# Side-chain replacements in a nanobody against globin CTT-VI

The target was globin CTT-VI from Chironomus thummi thummi.

Target sequence: AVLTTEQADLVKKTWSTVKFNEVDILYAVFKAYPDIMAKFPQFAGKDLDSIKDSAAFATHATRIVSFLSEVISLAGSDANIPAIQNLAKELATSHKPRGVSKDQFTEFRTALFTYLKAHINFDGPTETAWTLALDTTYAMLFSAMDS

Starting nanobody, numbered sequentially rather than by an antibody scheme: EVQLVESGGGVVQPGGSLRLSCAASGFTISDAFLYWYRQAAGIERELIASIMGDGTTRYVDSVKGRFTISRDNSENTMYLQMNSLRAEDTGLYYCAKLDLPALLRVRNSPEAAFVWGQGTLVTVSS

Structure prediction before any mutation:
Amino acid sequence: AVLTTEQADLVKKTWSTVKFNEVDILYAVFKAYPDIMAKFPQFAGKDLDSIKDSAAFATHATRIVSFLSEVISLAGSDANIPAIQNLAKELATSHKPRGVSKDQFTEFRTALFTYLKAHINFDGPTETAWTLALDTTYAMLFSAMDS
Amino acid sequence: EVQLVESGGGVVQPGGSLRLSCAASGFTISDAFLYWYRQAAGIERELIASIMGDGTTRYVDSVKGRFTISRDNSENTMYLQMNSLRAEDTGLYYCAKLDLPALLRVRNSPEAAFVWGQGTLVTVSS
């Protein structure tokens, strides 16, 4: 595995402190990277602050955080790597028709790191654990996008 | 065979600069997830910088603004430009590559998913 049990526990612990801020997380992503927002027909071309409180925004934010939570729950065990790989394949398959690029997935990663650094004690071990968790998942995602 | 070879380490005064190289063979660095780690005496290795296949970089806070990771695809070589060096930067510097086949195997060690170089020593001393 790319994560130790200790690293996986760090990711799970820190995620648990922010994962209920779903709308705030999605808002931070769209604020930082409007080109990601533009890929969603229900949000494209709208003012972010005007849609932030909408039911559609909350629903989408919840779906994103639920997907991340599922991946994170599987971290730290080699036995779960096939399940993480399948989730990455599902993500690639569902986003390919919208034309979501590798660069846009990387923008999401950057926005997520920025959010985490602003809302938790993101020390060196925690940053390393998140970096490896996301890079392993992203390697699987990018491999699936290229097939 | 996939291999990584570091070079460029040496002795430098505080405030000085060094450029480390990581020459890759057996794979093309342009699509790889690549890393610099450092290890001070008696301490576990720590990740300090990474570069993804699309060129996106990340740095831990202790080196951000001072260190720059880059790559030259034509020479199949990754670099670490280290500026404003401090005594706490002293250590062995390793480059590493995420190996997707190893990642997909059922294993309990995070280092089993990496291909590691042998390290290059950086000493920051007045």
């Amino acid at each position: 595995a790319v994560l130790t049990t200790e690293q996986a526990d760090l990711v799970k612990k820190t995620w648990s402190t922010v994962k209920f801020n779903e709308v705030d997380i999605l808002y931070a992503v769209f604020k930082a990277y409007p080109d990601i927002m533009a890929k969603f027909p229900q949000f494209a071309g709208k003012d972010l602050d005007s849609i932030k409180d909408s039911a559609a925004f909350a629903t989408h934010a919840t779906r994103i955080v639920s997907f991340l939570s599922e991946v994170i729950s599987l971290a730290g065990s080699d036995a779960n790597i096939p399940a993480i790989q399948n989730l990455a394949k599902e993500l690639a398959t569902s986003h390919k028709p919208r034309g979501v690029s590798k660069d846009q997935f990387t923008e999401f990663r950057t926005a997520l790191f920025t959010y985490l650094k602003a809302h938790i004690n993101f020390d060196g071990p925690t940053e390393t654990a998140w970096t490896l968790a996301l890079d392993t998942t992203y390697a699987m995602l990018f491999s699936a996008m290229d097939s | 065979e996939v291999q990584l070879v570091e070079s460029g380490g040496g002795v430098v005064q505080p405030g000085g600069s060094l450029r480390l190289s990581c020459a890759a063979s057996g794979f093309t660095i342009s699509d790889a997830f690549l890393y610099w780690y450092r290890q001070a005496a008696g301490i576990e290795r720590e990740l300090i910088a990474s570069i993804m296949g699309d060129g996106t970089t990340r740095y831990v806070d202790s080196v951000k603004g001072r260190f720059t990771i880059s790559r030259d695809n034509s020479e199949n070589t990754m670099y670490l430009q280290m500026n404003s060096l401090r005594a706490e930067d002293t250590g062995l510097y390793y480059c590493a590559k995420l190996d997707l086949p190893a990642l997909l195997r059922v294993r309990n060690s995070p280092e089993a998913a990496f291909v590691w170089g042998q390290g290059t020593l950086v000493t920051v001393s007045s």

Every structure and every effect on binding described here was predicted by computation, not measured.

Step 1. The replacement Y35F, in the nanobody's CDR1, was predicted to be very harmful. In the starting design, which served as the first parent, Y35 lay against the target's D135 and formed a hydrogen bond to it. Phenylalanine keeps the ring but lacks the hydroxyl, a good donor for a carboxylate. The variant could not be placed on the target with confidence, so its contacts were unknown, but so small a chemical change suggested that the hydrogen bond mattered greatly. The parent was kept.

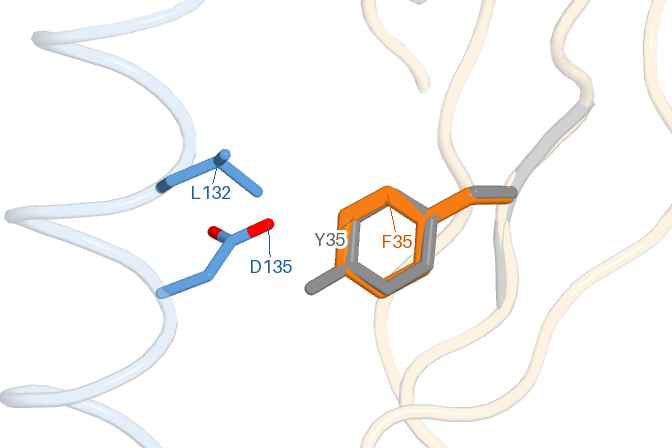
Y35F laid onto the parent's pose beside target L132 and D135, with the old side chain in gray, the new one in orange and the target's residues in blue. The close-ups each come from a single predicted structure, whose polar contacts are dashed; the text follows the consensus of the predictions, so the two can differ.

Step 2. F33H, also in CDR1, ranked far worse than the parent and was dropped. F33 had rested on a helical patch of the target formed by D135, Y138, A139 and F142. Histidine is flat and aromatic too, but it is smaller and more polar, and was probably a poor match for this mostly nonpolar surface. No reliable model of the complex emerged to confirm that reading.

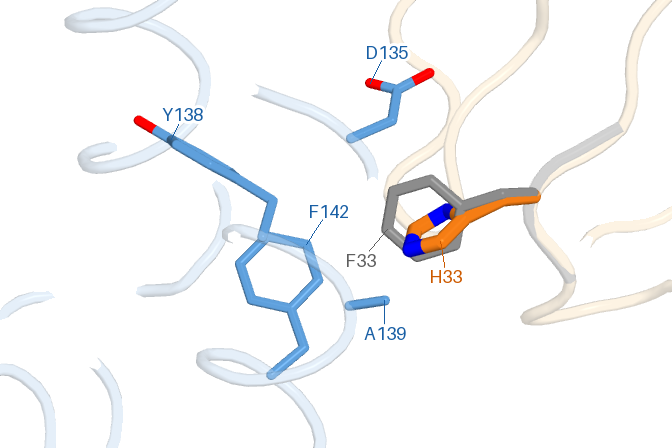
F33H superimposed on the parent's pose, with target D135, Y138, A139 and F142.

Step 3. With F33R/R58F, spanning CDR1 and CDR2, predicted affinity fell steeply. The first replacement put a flexible, charged chain where a ring had covered target Y138 and F142. The second removed an arginine that had leaned on target F113 and formed a salt bridge with E127. The variant's position on the target was uncertain, and it was set aside. Step 2 made the loss of F33 a plausible cause, although the two effects could not be separated.

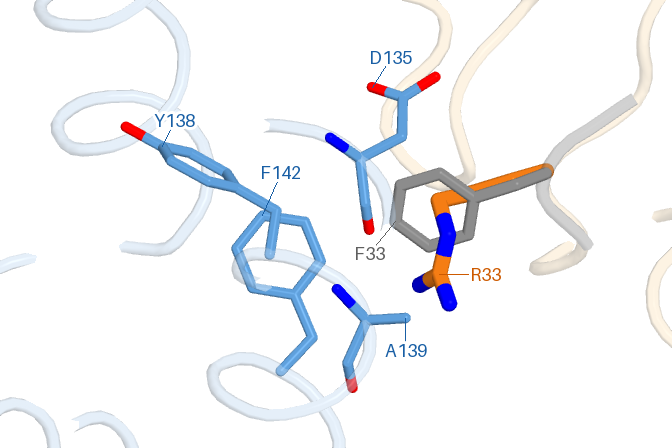
F33R overlaid on the parent's pose among target D135, Y138, A139 and F142.

Step 4. R107N, in CDR3, was predicted to be harmless, ranking about level with the parent. R107 had packed against target D78 and made a backbone hydrogen bond with it. Asparagine lost the packing but kept the bond, which suggested that the long, positive side chain added little here. With no gain to carry forward, R107 stayed.

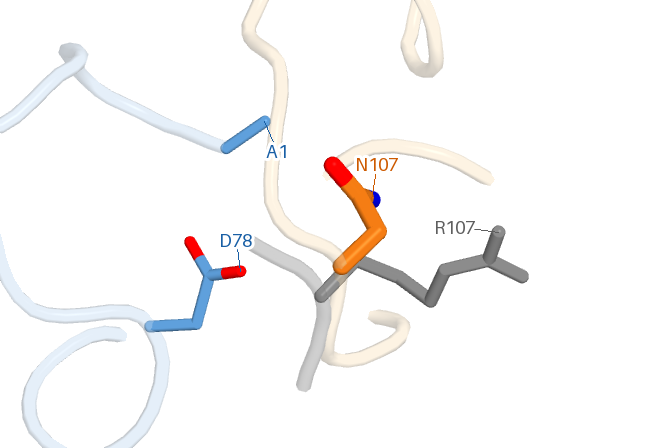
R107N with target A1 and D78.

Step 5. The pair F33M/V106I, in CDR1 and CDR3, was predicted to bind much worse and was discarded. The nanobody's V106 had only grazed target D78, whereas F33 was well seated on the helix bearing Y138 and F142. Methionine is hydrophobic but offers no rigid, flat face, so nonpolar character alone may not have sufficed at position 33. Without a trustworthy pose or a separate test of V106I, this remained an inference.

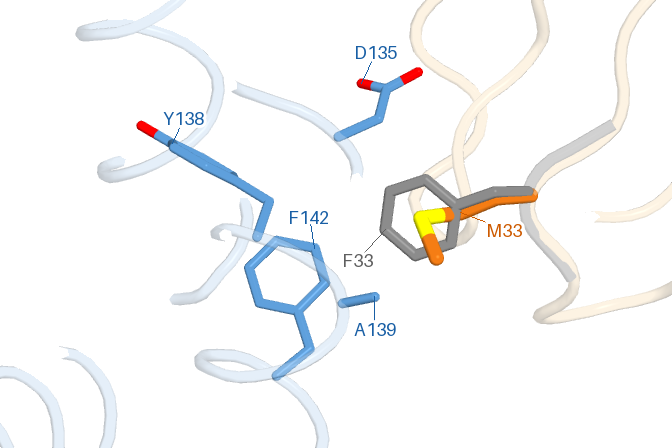
F33M placed on the parent's pose, facing target D135, Y138, A139 and F142.

Step 6. R58T, in CDR2, left predicted affinity essentially unchanged, and the parent was retained. Arginine had mixed surroundings: it paired with target E127 and lay on F113, but it also sat near the positive charges of R109 and K117. The short threonine only brushed target R109, F113, E127 and T131, and elsewhere the nanobody's P110 lost its packing on target L3. Relief from repulsion may have roughly offset the loss of favorable contacts.

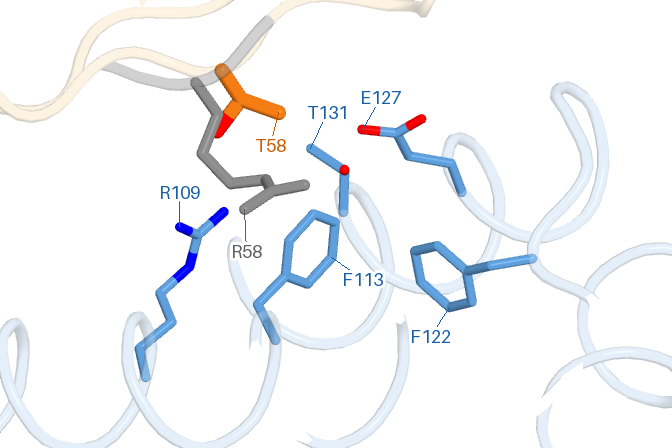
R58T with target R109, F113, F122, E127 and T131.

Step 7. T56A, in CDR2, ranked better and became the new parent. Threonine had packed against target T106, which alanine scarcely reached. Elsewhere the nanobody's D54 gained packing on target F142 and its A113 on target V2, while its L98 eased away from target T136. The local contact did not explain the gain, though a smaller side chain may have let the loop settle more comfortably.

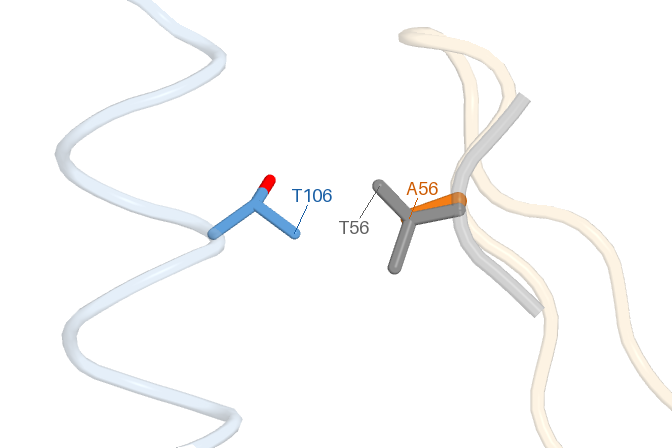
T56A beside target T106.

Step 8. Predicted affinity fell sharply with Y35H in CDR1, and tyrosine was kept. The parent's Y35 both touched target D135 and hydrogen-bonded to it, while the variant had no dependable bound arrangement. Histidine can donate a hydrogen bond, but it does not reach as far as the tyrosine hydroxyl. Taken with step 1, the result implied that this site needed a donor held at the distance and angle that tyrosine provides.

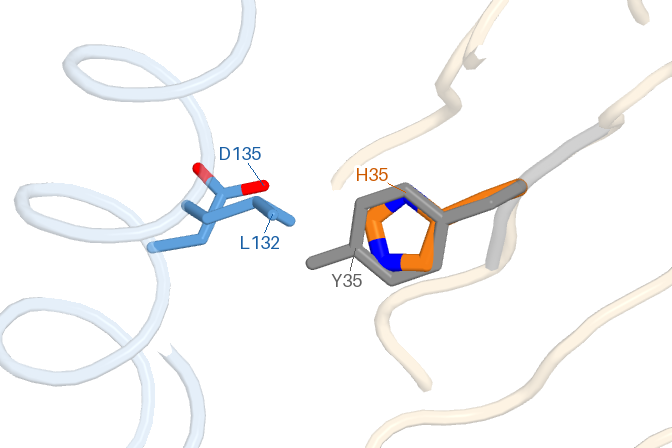
Y35H laid onto the parent's pose near target L132 and D135.

Step 9. F33Y/L98W, in CDR1 and CDR3, ranked far below the parent and was not adopted. Tyrosine added a hydroxyl to the ring that lay on target D135, Y138, A139 and F142. Tryptophan added considerable bulk where leucine had lightly touched target V2, D135, T136 and A139. Either could have crowded the same helix, but the complex was too uncertain to show a clash, and neither replacement was tested alone.

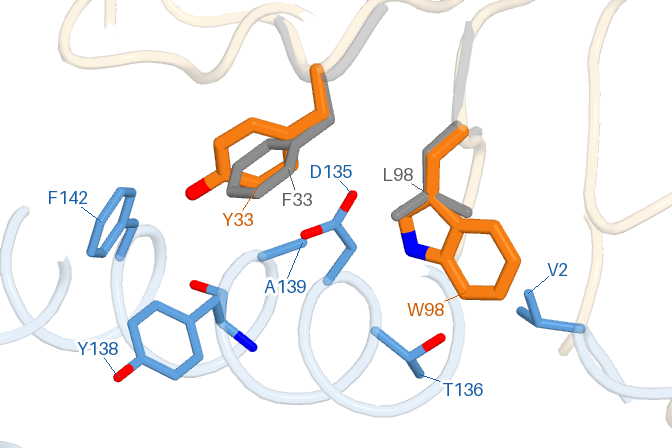
F33Y/L98W superimposed on the parent's pose, with target V2, D135, T136, Y138, A139 and F142.

Step 10. The combination F33S/R107Y, again in CDR1 and CDR3, was predicted to be strongly harmful. Serine is too small and polar to cover the patch occupied by F33, while R107 made only marginal contact with target D78 in this parent. No convincing pose was obtained. The earlier single replacements pointed to position 33 as the likelier cause, without clearing the tyrosine at 107. The parent stood.

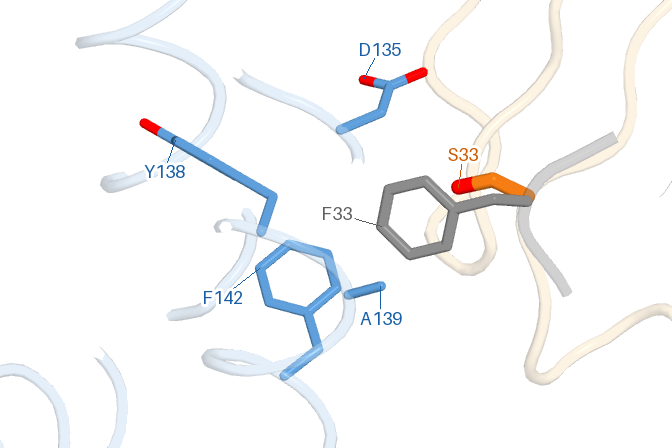
F33S overlaid on the parent's pose, opposite target D135, Y138, A139 and F142.

Step 11. Y59T, in CDR2, ranked about the same as the parent and was not carried forward. Both the old and the new residue merely skimmed target E127. The nanobody's neighboring V60 gained packing on E127, and its P110 lost packing on target T4. Tolerance of such a change in size was consistent with a side chain at the margin of the interface.

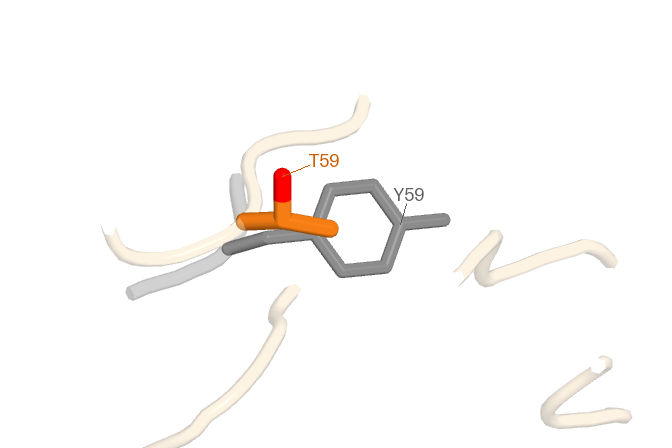
Y59T, with no target residue near enough to be drawn.

Step 12. The modelled interface deteriorated markedly with R58Y/A113L, in CDR2 and CDR3, and the pair was rejected. Tyrosine itself looked well accommodated: it lay against target F113, E127 and T131 and exchanged the salt bridge to E127 for a hydrogen bond. At nanobody position 113, however, alanine had packed on target V2, whereas leucine made only a glancing contact with target T136. The nanobody's P110 also came away from target V2 and L3, and its F114 from V2. A loosened hold on the target's N-terminus was a reasonable explanation, although the tyrosine could have contributed.

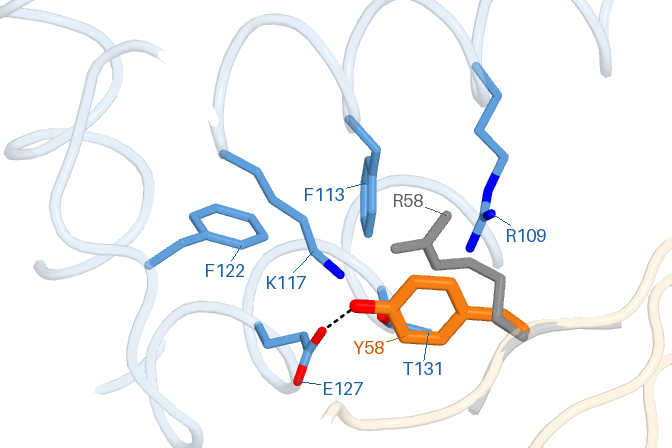
R58Y among target R109, F113, K117, F122, E127 and T131.

Step 13. D54W/L100M, in CDR2 and CDR3, was predicted to bind far worse, leaving the parent in place. Despite lying near the like charge of target D103, D54 had hydrogen-bonded to target T106 and packed against T106 and F142. L100 had been in loose contact with target A139, M140 and S143. Tryptophan removed the repulsion but put a large ring in place of a compact hydrogen-bond acceptor. That seemed the more disruptive replacement, though the variant could not be positioned reliably and the blame could not be assigned.

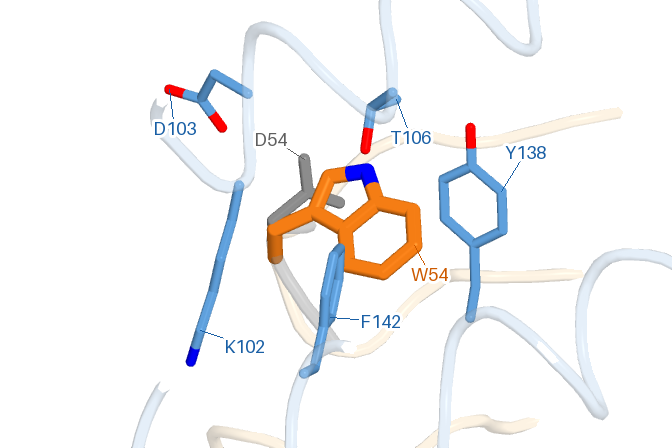
D54W placed on the parent's pose, with target K102, D103, T106, Y138 and F142.

Step 14. With R58L/V106G, in CDR2 and CDR3, predicted affinity rose, and this variant became the parent. Leucine gave up the salt bridge and the contact with target F113, but it packed on target E127, T128 and T131 and brought no positive charge near R109 or K117. Glycine only grazed target D78 and I81, where valine had rested on D78. Salt bridges appeared between nanobody D31 and target K102 and between nanobody K64 and target E127. The nanobody's L98 gained packing on target D135 as Y35 lost it, and its framework L47 lost packing on target T128 and T131. Reduced repulsion or a freer CDR3 backbone might have helped, but neither replacement could be credited alone.

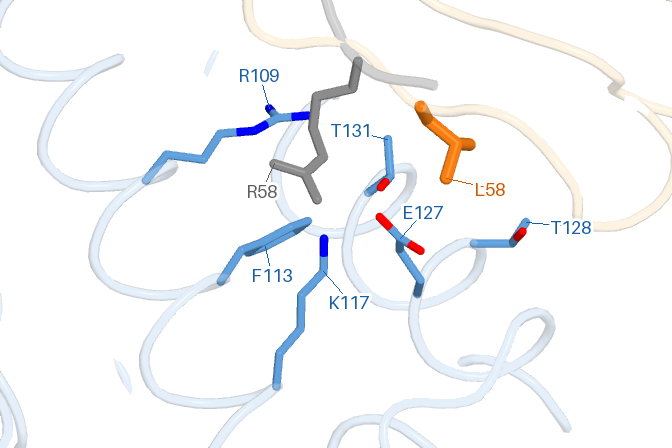
R58L with target R109, F113, K117, E127, T128 and T131.

Step 15. G53P/L58R, both in CDR2, improved the modelled interface and was kept. Glycine had hardly touched target T106, whereas proline packed on F142, part of the patch already used by the nanobody's F33. The restored arginine regained target F113 and the salt bridge to E127, along with its unfavorable closeness to K117. Nanobody L47 returned to target T128 and T131, and D54 gained a hydrogen bond to target T106, while the salt bridges and the L98 packing acquired in step 14 disappeared. Proline may have supplied both nonpolar surface and a stiffer loop, but its effect was not isolated from that of the arginine.

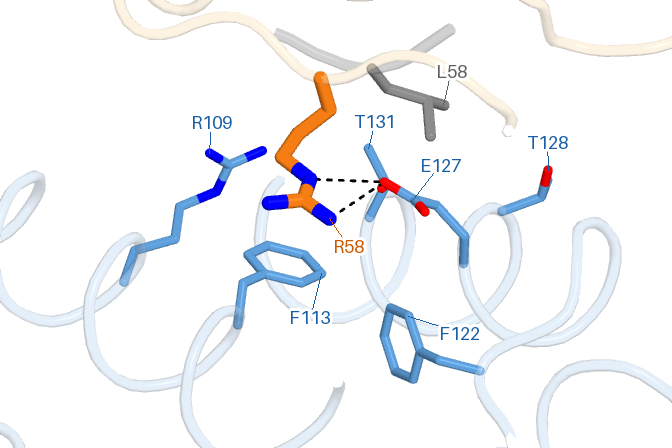
L58R with target R109, F113, F122, E127, T128 and T131.

The design from step 15 was the best of the series. It ranked far better than the start, and its interface was predicted with confidence. Because position 58 had returned to arginine, its net replacements were G53P/T56A/V106G.

Final sequence: EVQLVESGGGVVQPGGSLRLSCAASGFTISDAFLYWYRQAAGIERELIASIMPDGATRYVDSVKGRFTISRDNSENTMYLQMNSLRAEDTGLYYCAKLDLPALLRGRNSPEAAFVWGQGTLVTVSS

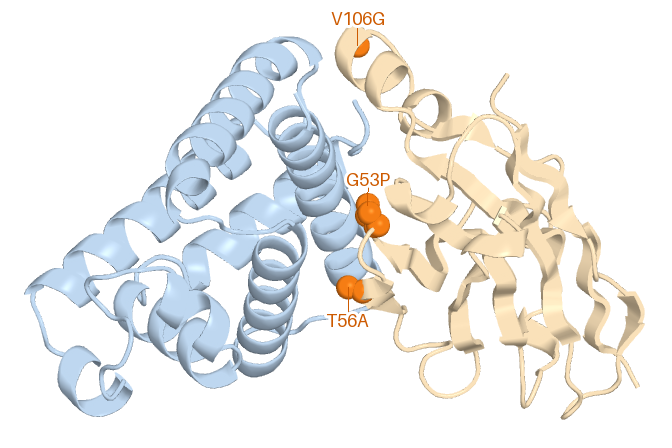
The whole final complex, with the target in pale blue, the nanobody in pale orange and the side chains that differ from the start as orange spheres.

The predictions favored, above all, a binder that fitted the target's helical surface from D135 to F142. On the nanobody, this meant phenylalanine at position 33 for the patch around target Y138, A139 and F142, and tyrosine at 35 for the hydrogen bond to target D135. Every variant that altered either residue ranked far worse, including the single replacements F33H, Y35F and Y35H. In the best design, the nanobody's M52 and P53 extended the nonpolar cover over target F142, and its compact D54 hydrogen-bonded to target T106. Alanine was favored over threonine at 56.

Around this core, the favored nanobody placed L47 on target T128, T131 and L132, paired D61 with target K117, and gathered the nonpolar L103, A113 and F114 around target V2. There was more freedom at nanobody position 58, where arginine, threonine and leucine all appeared in competitive designs, and at 59 and 107, which tolerated smaller polar residues. Glycine was acceptable at 106. The predictions argued most clearly against a more polar ring at 33 and against losing the hydroxyl at 35. They also cautioned against added bulk at 54, 98 and 113, although that evidence came only from paired replacements.